The target was a Bro-N domain-containing protein from Bacteroidales.

Target sequence: MSACEIADLLGVFSGKVNGQIKAIFKEGLLMETETVRRIRSEQGFVDLYSIEMITILSFRIATPQAKTLRRWIIDRLTEKNSSTSPMIVCYTLGKRYN

Starting binder sequence: DSMALKLILLALAGLAANGSEDIKEDAKSLSKMLKEYAKSDKHSKKLKKLLRVLKKSGGKPAKDRDEIIDIARDILNN

This is the structural model for those sequences.
Amino acid sequence: MSACEIADLLGVFSGKVNGQIKAIFKEGLLMETETVRRIRSEQGFVDLYSIEMITILSFRIATPQAKTLRRWIIDRLTEKNSSTSPMIVCYTLGKRYN
Amino acid sequence: DSMALKLILLALAGLAANGSEDIKEDAKSLSKMLKEYAKSDKHSKKLKKLLRVLKKSGGKPAKDRDEIIDIARDILNN
Repeated sequence: MSACEIADLLGVFSGKVNGQIKAIFKEGLLMETETVRRIRSEQGFVDLYSIEMITILSFRIATPQAKTLRRWIIDRLTEKNSSTSPMIVCYTLGKRYN
Repeated sequence: DSMALKLILLALAGLAANGSEDIKEDAKSLSKMLKEYAKSDKHSKKLKKLLRVLKKSGGKPAKDRDEIIDIARDILNN
């Protein structure tokens, strides 16, 4: 998911998202080489951020959209309807496991 | 597996940087999940320390932001 897509998801401008991403890398909570994937698009390159980055951003940002996402993440992490890790269910649903 | 613990730690580190009033229930839910990992995970001592700091913060993890982030970073990187 790109920074622009994350901004739309969380109900903020992309400048806010980019600023938070820089702070998270500076704090050493996530490593850029493990978190960012660059892909080719029709208009050049787009940086895609991992579920780990989306997760910490949803908890750092104080918007109603972020609150809705935080609740969804918590619900998926606590779900007990399979032997699979709740994180795997959350990750696969986010990637349209189907 | 360790991915669920990683996401819980990242979520708590995120809440430490979030000063809004409406995150108290989120902090409570994440702390409850973390308690299960503190029973048997290889990071048990550090997880118990983190839980003590979260309890001290009284559902407002931003009060102890630097300590929460430092403990979370230590667990995530080791």

All structures and binding effects described here were computed, and none was measured experimentally.

## Variant 1: S20F, L30F

The predicted affinity conferred by S20F and L30F trailed that of the working design, still the starting binder. F30 kept the leucine's contacts with target F59 and I74. Loop residue S20 had only grazed target A62, whereas F20 lay against I61, A62 and R70. Binder D22 lost its salt bridge to R70 and binder D26 its packing there, so the new ring may have crowded that arginine.

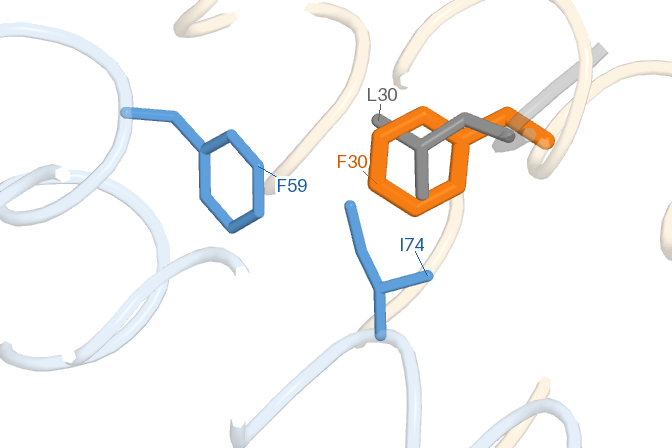
L30F beside target F59 and I74, with the old side chain gray, the new one orange and the target's residues blue. Dashes in these pictures mark polar contacts in a single prediction; the description keeps to bonds found in a majority of the models.

## Variant 2: L10F, G14M

The computed change in binding for L10F and G14M was a large decrease. No reliable pose emerged. In helix 1, L10 had rested on target L30, E52 and I56, while G14 had skimmed I56, F59 and R60. Both edits added bulk where the helix approached the target, probably more than would fit.

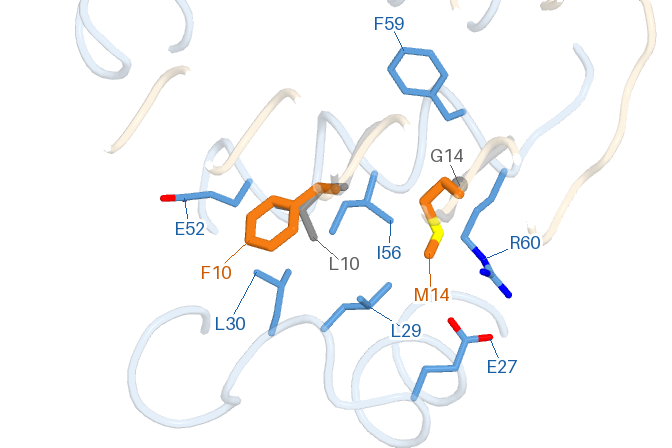
L10F and G14M near target L30, E52, I56, F59 and R60.

## Variant 3: A11M, G14F, A17W

With A11M, G14F and A17W, the binder was predicted to hold the target far more loosely. It could not be placed with confidence. A11 had touched target F59 and A17 target R60, with G14 between them. Enlarging three small residues along one helical face plausibly prevented a close approach.

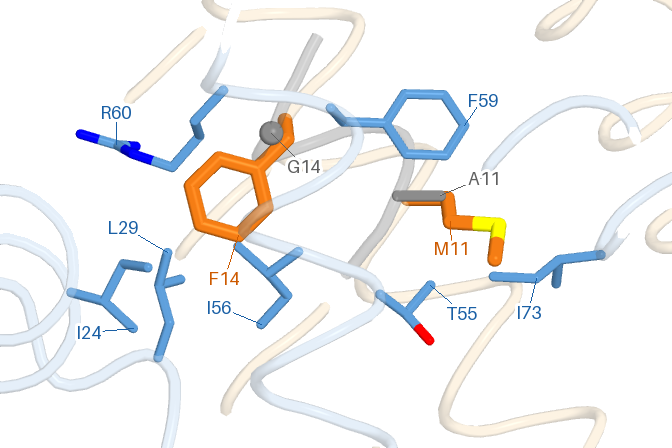
A11M and G14F near target T55, I56, F59 and R60.

## Variant 4: D1E, A11P, L15R

The modelled affinity with D1E, A11P and L15R fell far below the working design's. Position 1 made no lasting contact either way. P11 and R15 still met target F59, and P11 also reached T55, but binder K6 and L7 lost their packing on target E52. Proline may have distorted helix 1, and arginine put a charge where leucine had offered F59 a nonpolar surface.

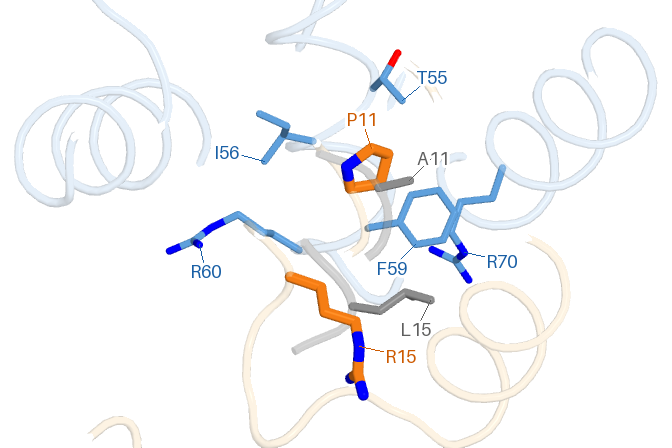
A11P and L15R near target T55 and F59.

## Variant 5: K6F, L76K

K6F and L76K brought a large drop in predicted binding. F6 still touched target E52 but could not form the lysine's salt bridge. In helix 4, position 76 traded a glancing contact with target L29 for one with E52. The pose shifted, and binder L7, A13 and A17 lost contacts along helix 1, though which edit moved it was unclear.

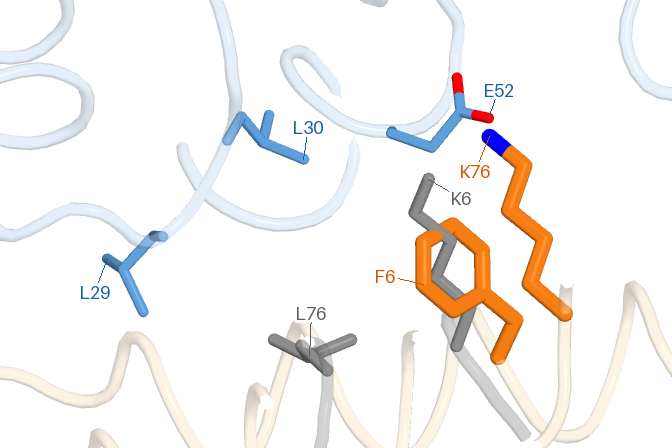
K6F and L76K near target L29, L30 and E52.

## Variant 6: L10M, A17R, N18Y

Carrying L10M, A17R and N18Y, the binder was expected to bind much more weakly. M10 kept the leucine's partners. R17 formed a salt bridge with target E27 but sat near the like charge of R60. In the following loop, Y18 touched target R60 and A62 but lacked the asparagine's hydrogen bond to the F59 backbone. That loss, the repulsion and a broken salt bridge between binder D22 and target R70 may have outweighed the gains.

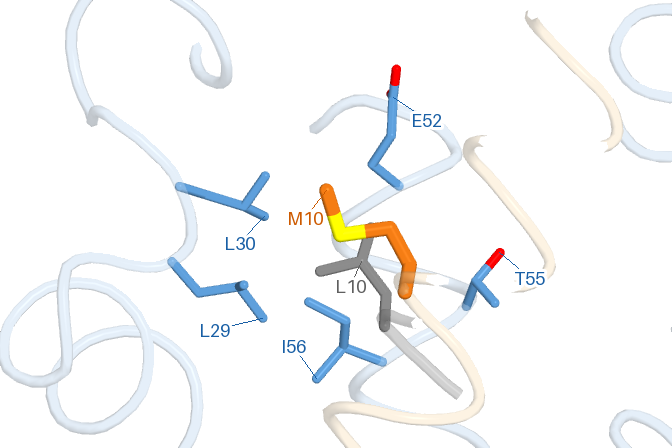
L10M beside target L30, E52 and I56.

## Variant 7: L10M, A11P, L15A

The affinity predicted for L10M, A11P and L15A lagged far behind the working design's. The prediction settled on no dependable pose. Proline within helix 1 removed a backbone hydrogen-bond donor, and alanine removed most of the side chain that L15 had laid on target F59. Either could have undermined the interface.

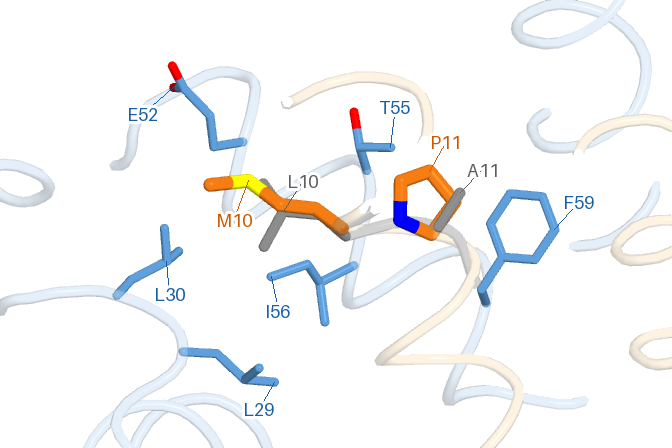
L10M and A11P near target L30, E52, I56 and F59.

## Variant 8: S29A

The computed effect of S29A on binding was negligible. The serine in helix 2 had rested against target I74, which alanine only brushed. That contact apparently contributed little, and the working design kept its serine.

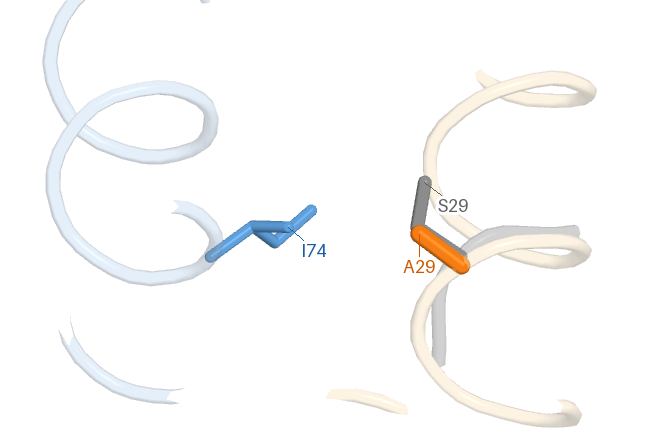
S29A beside target I74.

## Variant 9: A13F, M33R

With A13F and M33R, the binder was modelled as binding far less tightly. F13 extended the alanine's contact with target L29 to I24, E27 and I56. In helix 2, R33 kept the methionine's contact with target T78 but exchanged packing on L77 for a backbone hydrogen bond. Binder M3, D26 and S29 lost packing, suggesting that the new side chains were accommodated at the expense of the wider fit.

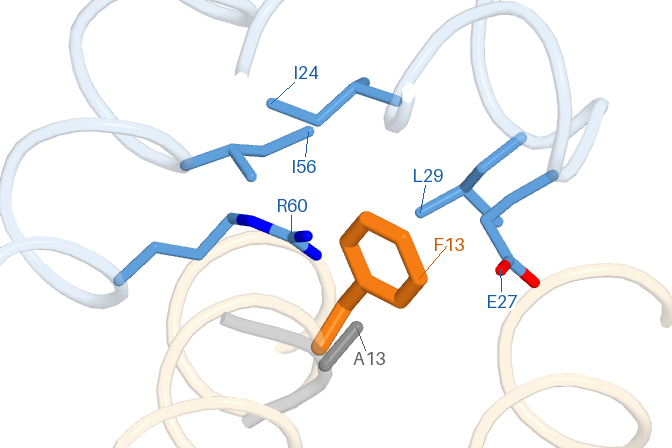
A13F among target I24, E27, L29 and I56.

## Variant 10: D64R

The predicted affinity conferred by D64R exceeded that of the working design, and the edit was carried forward. Neither residue at this loop position made a lasting target contact, so the contacts did not explain the gain. The charge reversal may have acted at longer range or within the binder.

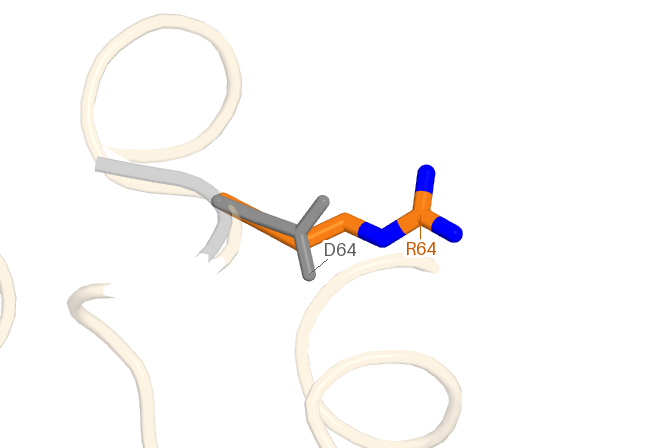
D64R, with no target residue close enough to be drawn.

## Variant 11: M3R

M3R produced essentially no change in computed binding and was not kept. The methionine at the start of helix 1 had touched target E52 and P86, whereas arginine found no steady partner. Binder K6 also lost its salt bridge to E52, while binder L10 gained target L29. This end of the interface seemed forgiving.

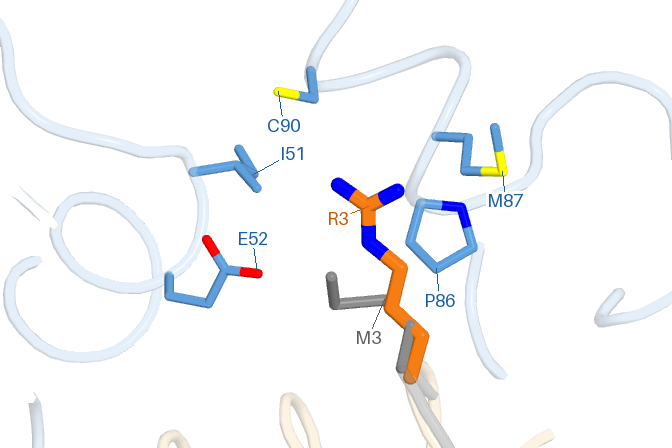
M3R near target E52 and P86.

## Variant 12: L12I, G19D, M33L

With L12I, G19D and M33L, the binder was predicted to bind more tightly, and all three joined the working design. Position 12 in helix 1 and loop position 19 had no steady target contact before or after. L33 retained the methionine's packing on target L77 and T78, a patch that a less flexible nonpolar side chain might suit, but no edit could be credited alone. The gain came despite binder D22 losing its salt bridge to target K67.

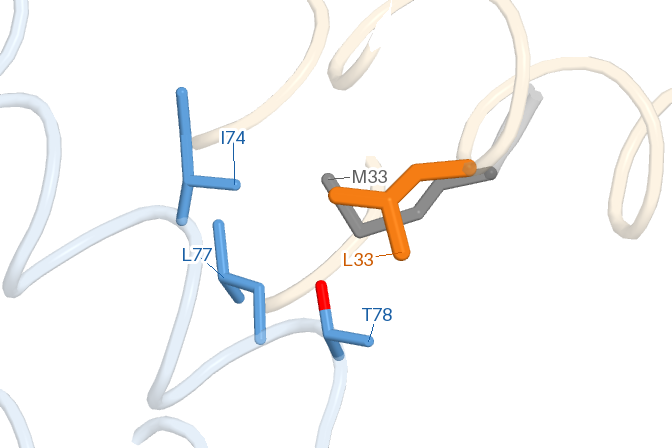
M33L beside target L77 and T78.

## Variant 13: A11W, G14E, R73Y

The modelled affinity with A11W, G14E and R73Y was far below the working design's. No trustworthy pose was found. Tryptophan and glutamate enlarged the small residues facing target F59, and tyrosine replaced the helix 4 arginine that had hydrogen-bonded to the target E27 backbone and touched G28. Crowding was a likely cause, as in variants 2 and 3, which also replaced binder G14.

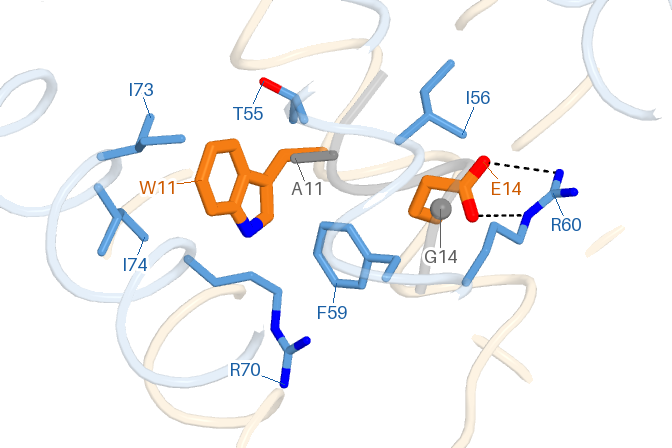
A11W and G14E near target I56, F59 and R60.

## Variant 14: K6Y, L33P

The computed change in binding for K6Y and L33P was a decrease. Y6 touched target E52 without the salt bridge, and P33 kept target T78 but lost L77. Variant 11 had shed the same salt bridge without apparent cost, so the lost packing or proline's strain on helix 2 may have mattered more.

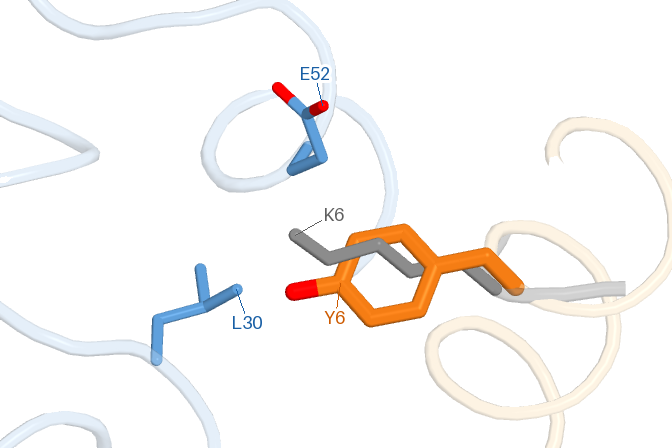
K6Y beside target L30 and E52.

## Variant 15: A4V, N77G

With A4V and N77G, the binder was expected to bind about as well as the working design, and neither edit was kept. V4 grazed target L77, as alanine had, but no longer reached P86. G77 gave up the asparagine's hydrogen bond to the target G28 backbone. Binder N78 perhaps compensated, bonding to the backbone of target G28 and L29 and touching M31.

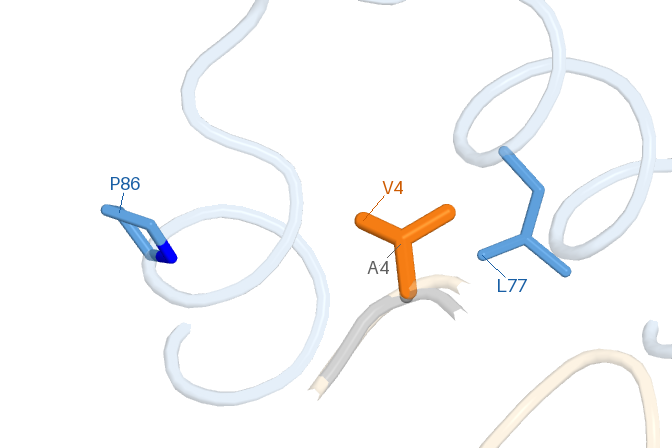
A4V near target L77 and P86.

## Variant 16: A11D, L33I

The predicted affinity conferred by A11D and L33I fell short of the working design's. Both positions kept their partners, target F59 for D11 and target L77 and T78 for I33, so lost contacts did not account for the result. Placing a carboxylate against an aromatic ring was a plausible cost, as was isoleucine's branched shape in a helix.

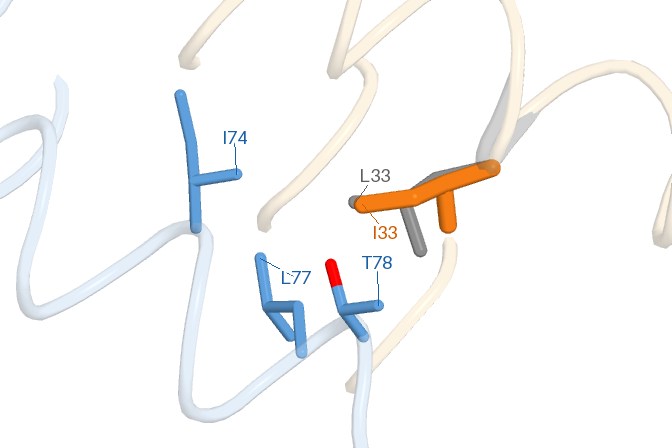
L33I beside target L77 and T78.

## Variant 17: L10I, D26S

L10I and D26S lowered the computed binding strength. I10 kept the leucine's contacts and added target T55. In helix 2, S26 touched target F59 but gave up the aspartate's salt bridge to R70 and its packing on R70 and I74. Losing that charge pair seemed the likelier cause, although binder N77 also lost its hydrogen bond to target G28.

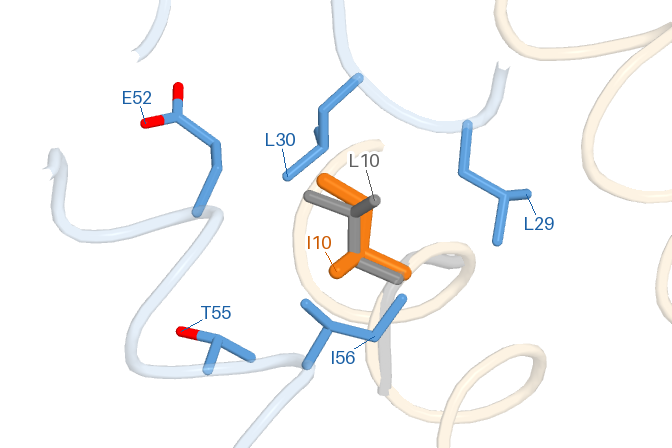
L10I among target L30, E52, T55 and I56.

## Variant 18: S20W, S29V

With S20W and S29V, the binder was predicted to bind far more loosely. V29 touched target I74 as serine had. W20 spread across target F59, R60, I61, A62 and R70, where serine had only skimmed A62. As in variant 1, an aromatic residue here coincided with binder D26 losing its packing on R70, again suggesting crowding.

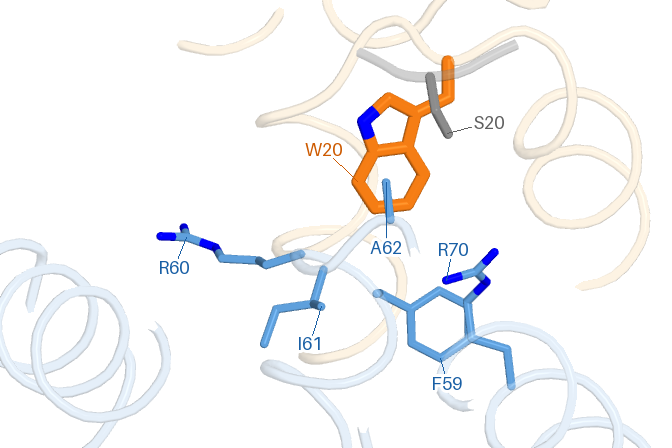
S20W against target F59, R60, I61, A62 and R70.

## Variant 19: D1S, K28R

The modelled affinity with D1S and K28R surpassed the working design's, and both edits were kept. D1 had grazed target P86, S1 made no steady contact, and position 28 in helix 2 had none as either lysine or arginine. Direct contacts left the gain unexplained.

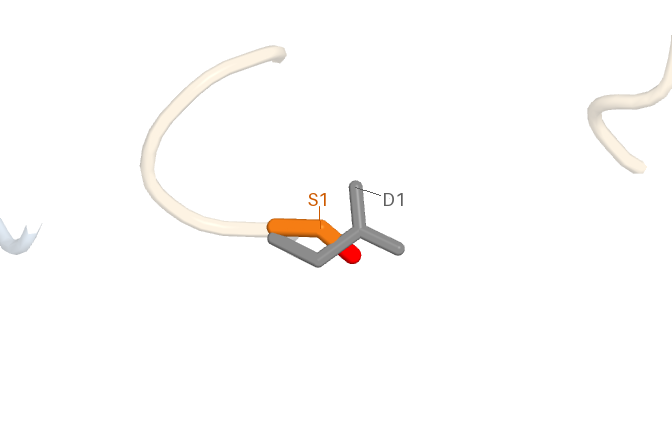
D1S, with no target residue close enough to be drawn.

## The resulting design

Variant 19 was the best overall, combining D1S, L12I, G19D, K28R, M33L and D64R. It had a confidently modelled interface and was predicted to bind far better than the starting binder.

Final binder sequence: SSMALKLILLAIAGLAANDSEDIKEDARSLSKLLKEYAKSDKHSKKLKKLLRVLKKSGGKPAKRRDEIIDIARDILNN

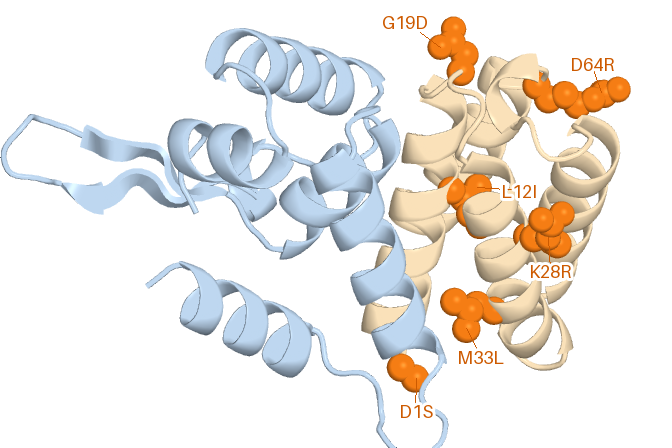
The whole final complex, with the target pale blue, the binder pale orange and the side chains that differ from the start as orange spheres.

## What the predictions favored

The predictions favored a closely fitting helix 1, with binder L7 on target E52 and T55, binder L10 on target L30, E52 and I56, and binder A11 and L15 on target F59. Small residues at binder positions 11, 13, 14 and 17 appeared to allow that fit. Along helix 2, nonpolar side chains suited the target, with binder L30 on F59 and I74 and binder L33 on L77 and T78.

Polar residues completed the interface. Binder D22 and D26 paired with target R70, and in the final model binder E25, D26 and S29 also engaged target R71. Binder K6 and R65 formed salt bridges with target E52 and E27, respectively. Binder N18, R73 and N77 hydrogen-bonded to the target backbone at F59, E27 and G28, in that order. Binder positions 3, 4, 29 and 77 tolerated the edits in variants 8, 11 and 15.

The predictions argued against bulk at the small helix 1 positions, aromatics at binder position 20, proline in the contacting helices, charge against target F59 and removal of binder D26's acid. These cautions were inferences from variants with several edits at once. Extra contacts often accompanied weaker predicted binding, while the favored variants preserved the central packing and mostly altered positions outside the interface.